Our target today is a helix-turn-helix transcriptional regulator from Bacillus, or possibly one domain of it. Proteins with this fold typically use it to bind DNA. Here is the chain, numbered from its first residue.

Target sequence: MEIDLSNLSLGEKLRLKRRLGNLSQVQLCLELGLSHTDVPVISQIENGHIEKLPKKFVEPINKYLDIKE

The site is a patch of helix surface plus the loops beside it. One loop runs through Asn7, Leu8 and Ser9, and another from Gly48 to Pro54. The patch mixes charges: Glu12, Asp38 and Glu51 are acidic, while Lys52, Lys55 and Lys56 are basic. Between them lie greasy spots such as Leu10, Val41, Ile50 and Phe57.

The binder is an antibody Fv, with a heavy chain, HC, and a light chain, LC. Numbering is sequential along each chain, not an antibody scheme.

Starting binder, HC and LC: VH: QVQLQESGPGLVKPSETLSLTCTVSGYSILSRHPWGWIRQPPGKGLEWIGSINHRGGPFYNPSLKTRVTISVDTSKNQFSLKLSSVTAADTAVYYCARPGSGFGVNPNGPPQGGLIWGQGTMVTVSS VL: QSALTQPPSASGSPGQSVTISCTGTSSDIVDYDDVSWYQQHPGKAPKLMIYEVSKRASGVPDRFSGSKSGNTASLTVSGLQAEDEADYYCSSLASSGLRVFGGGTKLTVL

Predicted starting complex, target first:
Amino acid sequence: MEIDLSNLSLGEKLRLKRRLGNLSQVQLCLELGLSHTDVPVISQIENGHIEKLPKKFVEPINKYLDIKE
Amino acid sequence: QVQLQESGPGLVKPSETLSLTCTVSGYSILSRHPWGWIRQPPGKGLEWIGSINHRGGPFYNPSLKTRVTISVDTSKNQFSLKLSSVTAADTAVYYCARPGSGFGVNPNGPPQGGLIWGQGTMVTVSS
Amino acid sequence: QSALTQPPSASGSPGQSVTISCTGTSSDIVDYDDVSWYQQHPGKAPKLMIYEVSKRASGVPDRFSGSKSGNTASLTVSGLQAEDEADYYCSSLASSGLRVFGGGTKLTVL
């Protein structure tokens, strides 16, 4: 199955990949070397209410989504 | 150039619903930015009220969540705020805003970081 | 109580430097390097001066600078001018995902 990601926001791509990997937001944070206390920010990034990634998240999320800077 | 303009009644009675509209020009409200509301009581600081994403999903300040509804009218390129059961504590200047940050996903993203603000509209809650 | 603490007032004479502090009640308030500073003249909307701790917004003169040490961000206004008299607010991304603001500092040019 091939999914067209060109129409998804960064946050939507993150949520999709997380869900396809069967990860909770807590599990995602821990897998990325983040803290469980970062979950509320991750949630709002996925929902598009925080558009620009805070510096702490840039490298981990870009690597997870396979996005080159 | 993106411009945000608030409109609505300047006077609202206690227990009624405050209703404001933000008209967006120079930019599509269907973009992937969240669209938000911020208020400032006279002589006091700024308080974030909430925002709505491009899919219609809201995010509200928990202190106001039970009374706030933010919605979008894509045909008019507008978004709105309704705040129910108002009291004198809701008297403030209300700003519509796009919670500003640069982002690298869309090459046509905002030209600078921070917030893009409307001019503000004063709403007084009084009998 | 604001999540970010600012002094209620600050003052300086023309040509001097003034520093306004913004202290978080928790280190995670400032850990995201997402501190902004807004200038607000009476009757006007806030204007972005500094974002991401130290980056100047477009059109903001070099005499406005931002920095951070520990849980305290600072806005420094050097070469103070009469038009710098305004209210100044810091803002940060809280760990709750909310945008929070300081209580504001009234800067007076003597």

Everything I describe, structures and binding changes alike, is computed; nothing has been measured, and whether any of these designs really binds is unknown.

In each round, a few swaps go into the best design so far, which I call the parent. The starting binder is the first parent.

Round one: HC F59L, HC G102R and LC Y32F. The predicted outcome for engagement of the target is a large loss, so the parent stays. In the parent, HC Phe59, in CDR-H2, lies against target Gln44 and His49. LC Tyr32, in CDR-L1, hydrogen-bonds to target Asp38 and covers Val41, Pro54, Lys56 and Phe57. HC Gly102, in CDR-H3, has no steady contact. The model can't place the new complex with confidence, so the new contacts are unknown. One likely factor is that phenylalanine has no hydroxyl to keep the bond to Asp38, but three swaps share this loss.

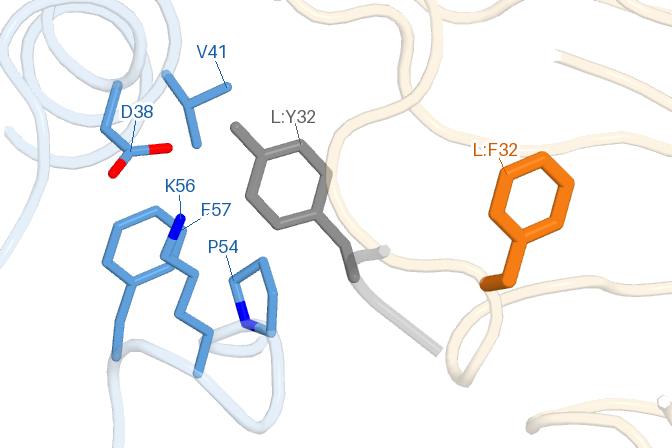
LC Y32F, old side chain gray and new one orange, near target residues Asp38, Val41, Pro54, Lys56 and Phe57 in blue. Dashes in these pictures mark polar contacts in a single prediction; the description keeps to bonds found in a majority of the models.

Round two: HC R32Y, HC H54N and HC P58Y. Swapped into the parent, this set is predicted to impair binding badly, and the parent is kept. HC Arg32, in CDR-H1, uses its side chain to hydrogen-bond to the backbone of target Asn7 and Leu8, and it rests on Leu8 and Ser9. HC His54, in CDR-H2, hydrogen-bonds to target Glu12, while neighboring HC Pro58 only grazes His49. Again there is no trustworthy pose. Tyrosine lacks arginine's positive charge and reach, which may cost something at that loop, though the round can't isolate it.

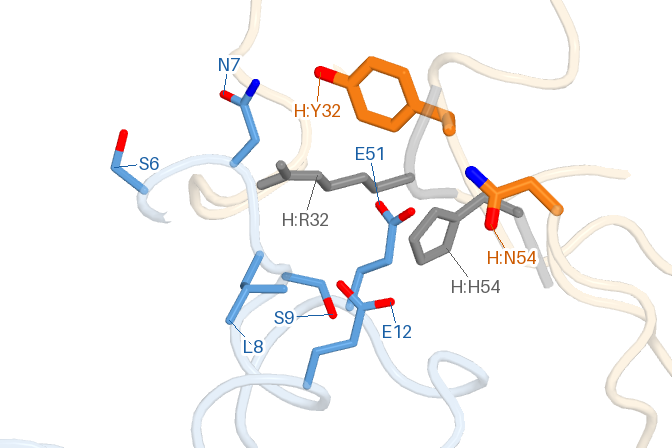
HC R32Y and HC H54N near target residues Ser6, Asn7, Leu8, Ser9, Glu12 and Glu51.

Round three: HC R32Y again, with HC S51Q and HC S101Y. The predicted consequence for complex formation is a large loss, and the parent carries on. This time the model does give contacts, and many look healthy. HC Tyr32 still bonds to the backbone of target Asn7 and touches Ser9, but it gives up Leu8. HC Gln51, in CDR-H2, keeps the hydrogen bond to His49 that serine had, and adds one to that residue's backbone. HC Tyr101, in CDR-H3, newly lies on Glu51 and Lys52. Against that, HC Pro34 loses its contact with Glu51. These contacts don't explain so large a drop.

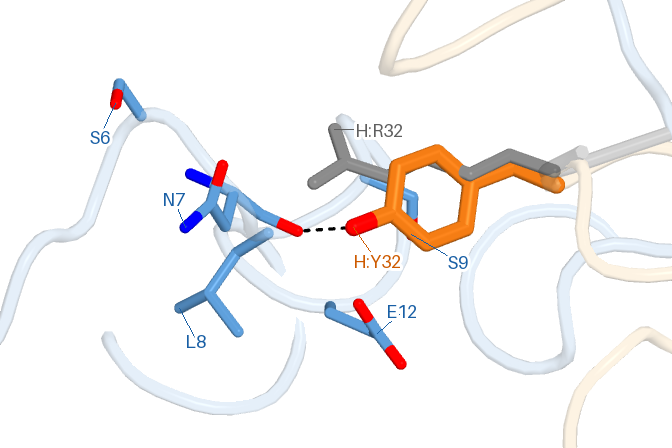
HC R32Y near target residues Ser6, Asn7, Leu8, Ser9 and Glu12.

Round four: HC P34F, HC G57E and HC F59I. The trio is expected to weaken the complex with the target substantially, so the parent is unchanged. All three positions face target His49. HC Pro34, in CDR-H1, sits against His49 and Glu51; HC Gly57 gives His49 a hydrogen bond from its own backbone; HC Phe59 covers His49 and Gln44. The new arrangement isn't resolved with confidence. Putting larger side chains at 34 and 57 may crowd this spot, while isoleucine removes the aromatic ring at 59. Which matters most is open.

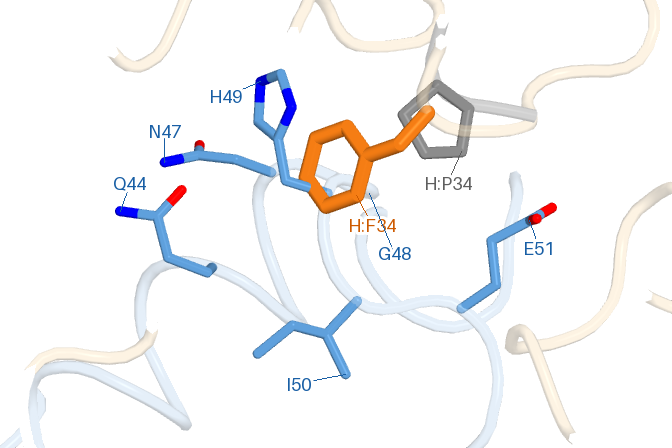
HC P34F near target residues Gln44, Asn47, Gly48, His49, Ile50 and Glu51.

Round five: HC P58Y, LC D33G and LC E52V. The outcome for engagement of the target is, by prediction, a large loss; the parent remains. LC Glu52, in CDR-L2, forms a salt bridge with target Lys52. LC Asp33, in CDR-L1, comes only lightly near Lys55, and HC Pro58 skims His49. Valine has no charge, so it can't keep that salt bridge, and glycine removes a second acid from a lysine-rich area. That lost charge is a reasonable suspect, but the model offers no reliable pose to check it.

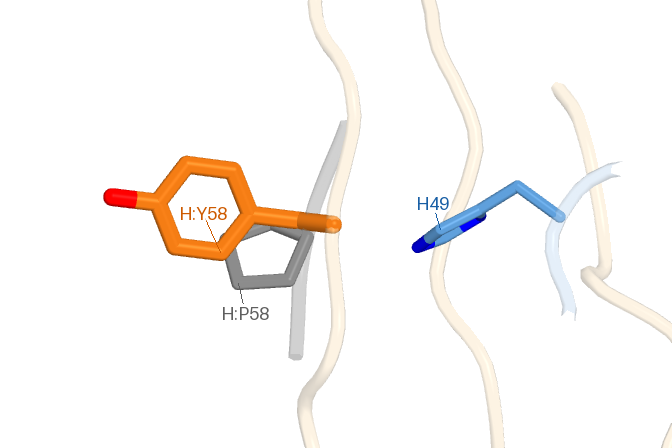
HC P58Y near target residue His49.

Round six: HC R32Y, HC P34A and HC F59L. Swapped into the parent, they are predicted to impair binding to the target heavily, and the parent holds its place. Here we can see contacts. HC Tyr32 leaves the Asn7 to Ser9 loop and only brushes Glu51. HC Ala34 still touches His49, and its backbone bonds to Glu51, but HC His33 loses its own bond to Glu51. HC Leu59 keeps both Gln44 and His49, so lost contact at 59 isn't the explanation. The lost grip on the Asn7 loop may contribute.

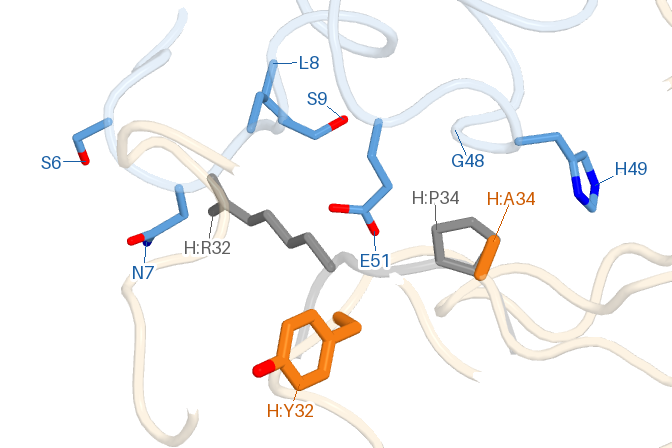
HC R32Y and HC P34A near target residues Ser6, Asn7, Leu8, Ser9, Gly48, His49 and Glu51.

Round seven: HC F59L, LC Y32T and LC E52W. The predicted consequence for complex formation is another large loss, and the parent is retained. Threonine at LC 32 has a hydroxyl but no aromatic ring, so it offers much less surface to target Val41, Pro54, Lys56 and Phe57. Tryptophan at LC 52 is big but uncharged, so the salt bridge to Lys52 can't survive. Either could hurt; with no dependable pose and three swaps together, we can't apportion the damage.

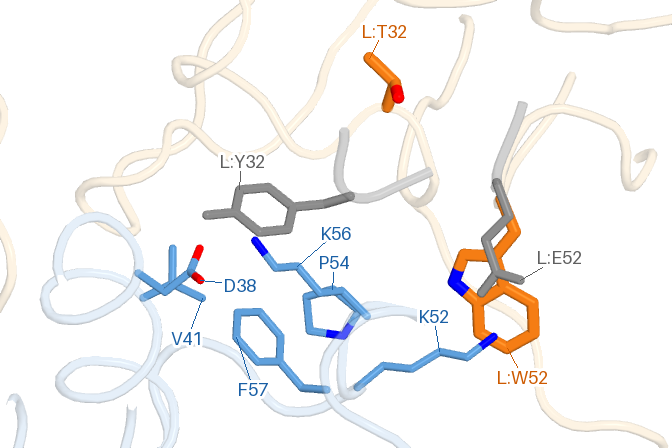
LC Y32T and LC E52W near target residues Asp38, Val41, Lys52, Pro54, Lys56 and Phe57.

Round eight: HC H33Q, HC G102E and LC G97A. This set is expected to strengthen the complex with the target, a plain gain, and it becomes the new parent. LC position 97, in CDR-L3, goes from a faint touch to real packing on target Pro40, Val41 and Gln44. A small methyl group suits that partly greasy surface, which may help. HC Gln33 gives up histidine's hydrogen bond to Glu51, and HC Glu102 still has no steady contact. Elsewhere, LC Lys55 no longer sits close to the like-charged Lys52. The gain belongs to the set.

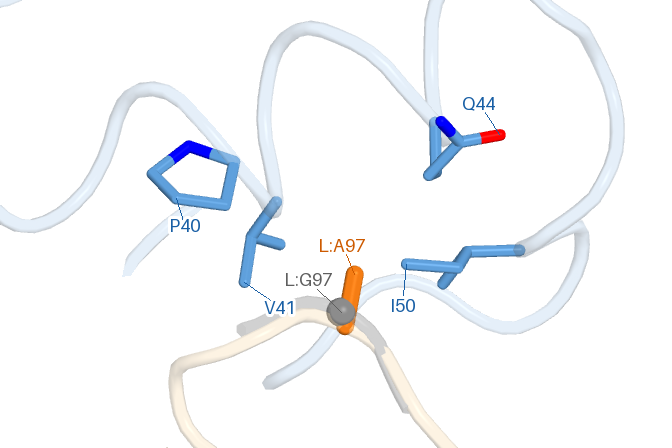
LC G97A near target residues Pro40, Val41, Gln44 and Ile50.

Round nine: HC R32T, HC I52H and LC L93F, all on the new parent. The predicted outcome for engagement of the target is a large loss, so that parent stays. HC Arg32 still bonds to the backbone of target Asn7 and Leu8. HC Ile52, in CDR-H2, barely meets His49. LC Leu93, in CDR-L3, nestles against Val41 and Ile50. Threonine is too short to stand in for arginine, and phenylalanine may be bulky for leucine's place. No confident model exists to test either idea.

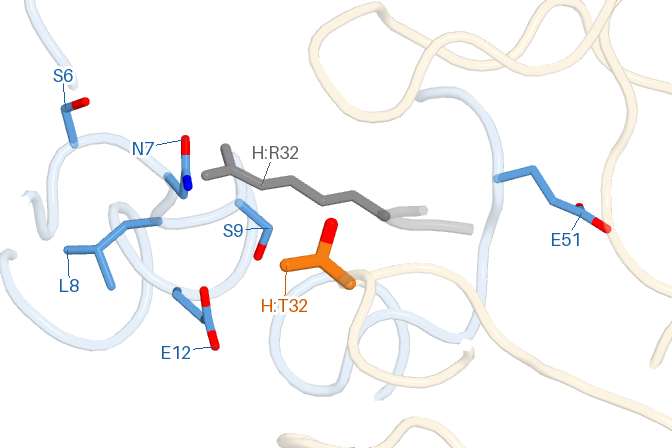
HC R32T near target residues Ser6, Asn7, Leu8, Ser9, Glu12 and Glu51.

Round ten: HC R32P, HC N53G and LC D31G. Swapped into the parent, they are predicted to impair binding to the target severely; the parent is kept. HC Asn53, in CDR-H2, uses its side chain to bond to the backbone of target Asn47, and it also lies on His49. Glycine has no side chain to do either, which is a plausible cost. Proline can't replace arginine's bonds at 32. LC Asp31, in CDR-L1, has no steady contact in this parent. The new pose is uncertain.

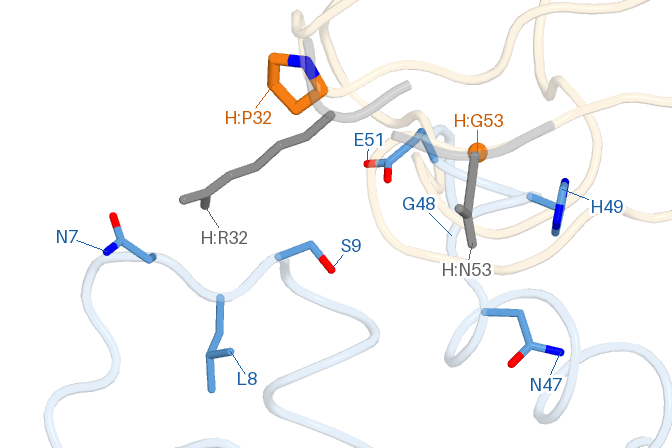
HC R32P and HC N53G near target residues Asn7, Leu8, Ser9, Asn47, Gly48, His49 and Glu51.

Round eleven: HC F59H, HC P111R and LC L93I. For complex formation the predicted consequence is a large loss, and the parent goes forward as it was. Histidine keeps a ring at 59, but a smaller, more polar one, facing target Gln44 and His49. HC Pro111, in CDR-H3, rests on Glu51. LC Ile93 is as greasy as leucine but differently shaped, against Val41 and Ile50. The loss of greasy surface at 59 may matter, but the model settles on no clear arrangement.

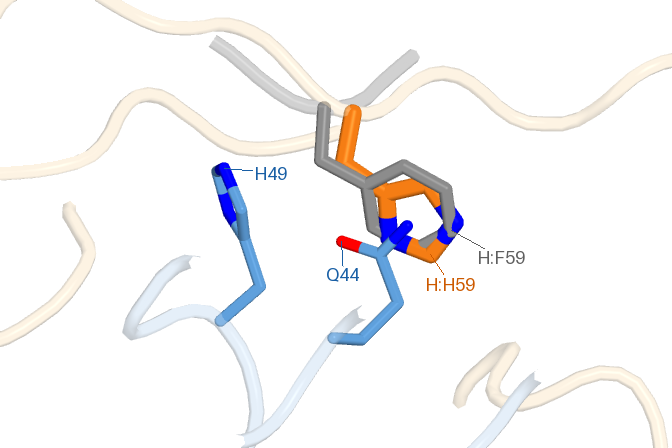
HC F59H near target residues Gln44 and His49.

Round twelve: HC R32Y, LC S95T and LC A97S. The set is expected to weaken the complex with the target by a large margin, so the parent survives. LC Ser95 has only slight contact with target Thr37, Pro40 and Val41. LC Ala97 packs on Pro40, Val41 and Gln44, and serine puts a polar hydroxyl there, perhaps a poorer match. HC Tyr32 returns in yet another combination. The pose is unreliable, and no single swap can be blamed.

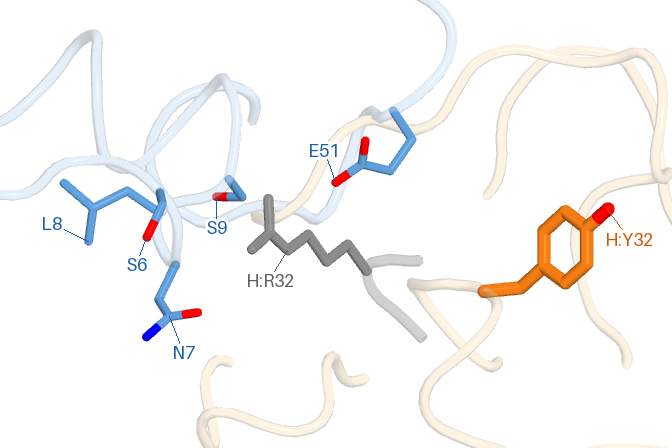
HC R32Y near target residues Ser6, Asn7, Leu8, Ser9 and Glu51.

Round thirteen: LC V30A, LC S96I and LC A97T. The predicted outcome for engagement of the target is a large loss; the parent is still in place. LC Val30, in CDR-L1, has no steady contact, and LC Ser96 just grazes target Pro40. Isoleucine and threonine both add bulk in CDR-L3, where the chain already sits close to the helix. Crowding is a fair guess, but the complex isn't modeled confidently enough to show it.

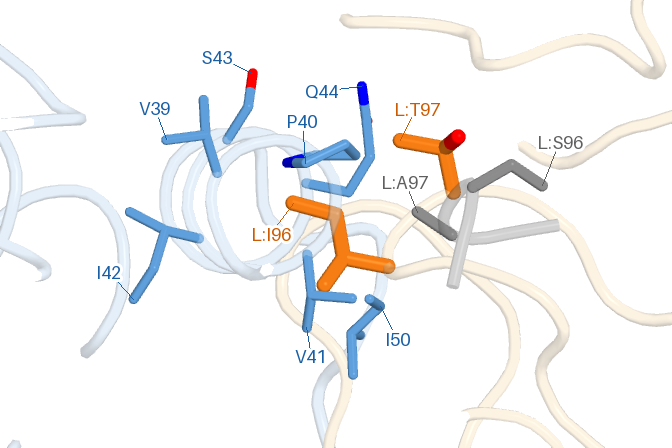
LC A97T and LC S96I near target residues Val39, Pro40, Val41, Ile42, Ser43, Gln44 and Ile50.

Round fourteen: HC R32L, LC L93D and LC S96I. Swapped into the parent, this group is predicted to impair binding to the target strongly, and the parent doesn't change. Leucine can't make arginine's hydrogen bonds to the Asn7 loop. Aspartate places a charge against greasy Val41 and Ile50, which looks like the clearest mismatch here. Still, the swaps arrive together, and there is no firm pose.

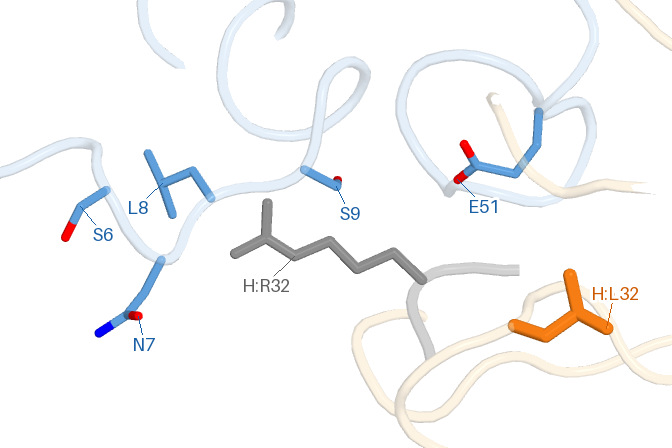
HC R32L near target residues Ser6, Asn7, Leu8, Ser9 and Glu51.

Round fifteen: HC R32N, HC P111K and LC V30T. The predicted consequence for complex formation is a plain gain, and this design becomes the parent. Yet HC Asn32 makes no steady contact, HC Lys111 trades Glu51 for a faint touch on Lys52, and LC Thr30 touches nothing steadily. The new contacts come from unchanged residues: HC Pro107 lies on Leu10, HC Asn108 hydrogen-bonds to Asn62, and LC Asp31 reaches Lys56. LC Leu93 loses Val41. A modest resettling of the binder could account for this, but the swapped residues' own contacts don't.

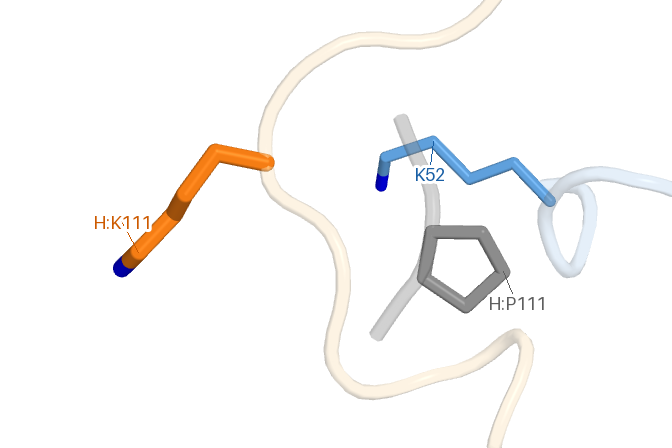
HC P111K near target residue Lys52.

That last parent is the best design overall, predicted to be far better than the starting binder. It carries HC R32N, H33Q, G102E and P111K, and LC V30T and G97A.

Final binder, HC and LC: VH: QVQLQESGPGLVKPSETLSLTCTVSGYSILSNQPWGWIRQPPGKGLEWIGSINHRGGPFYNPSLKTRVTISVDTSKNQFSLKLSSVTAADTAVYYCARPGSEFGVNPNGPKQGGLIWGQGTMVTVSS VL: QSALTQPPSASGSPGQSVTISCTGTSSDITDYDDVSWYQQHPGKAPKLMIYEVSKRASGVPDRFSGSKSGNTASLTVSGLQAEDEADYYCSSLASSALRVFGGGTKLTVL

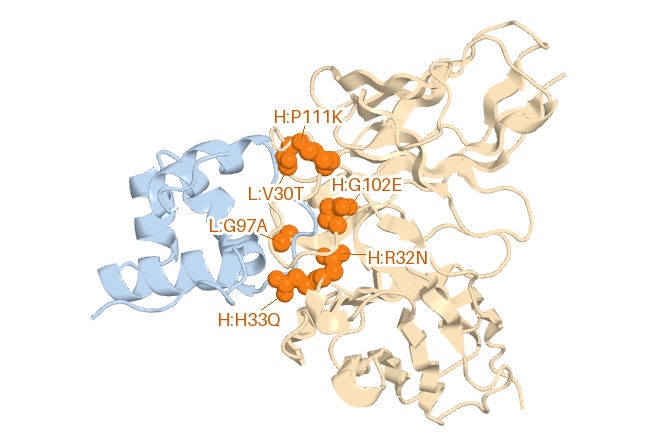
The whole final complex, target pale blue and binder pale orange, with the side chains that differ from the start as orange spheres.

So what does this target want from a binder, as far as the predictions favor anything? First, matched charges. In the final model, HC Arg55 pairs with target Glu12, LC Glu52 with Lys52, LC Asp31 with Lys56, and LC Arg99 with Glu51. Keep an acid at LC 52: both uncharged replacements sit in losing sets.

Second, a close fit around His49. HC Ser51 and the backbone of HC Gly57 bond to it, while HC Pro34 and HC Phe59 pack there. Favor a small residue at 57, proline at 34 and phenylalanine at 59. Leucine, isoleucine and histidine at 59 all appear in losses, though leucine can keep the contacts. Nearby, a polar side chain at HC 53 holds the backbone of Asn47.

Third, an aromatic with a hydroxyl at LC 32, to cover Val41 and Phe57 and reach Asp38. Beside it, LC 93 favors leucine, and LC 97 something small and nonpolar; alanine is in the gain, serine and threonine in losses.

HC 32 is the caution. Arginine's bonds look valuable, and several replacements fall in losing sets, yet asparagine, with no steady contact, sits in a winning one. So arginine isn't indispensable. Avoid stripping charge from the salt bridges, adding bulk where the fit is close, or putting charge on the greasy patch. And since the swaps always travel in groups, treat each of these as a lead, not a law.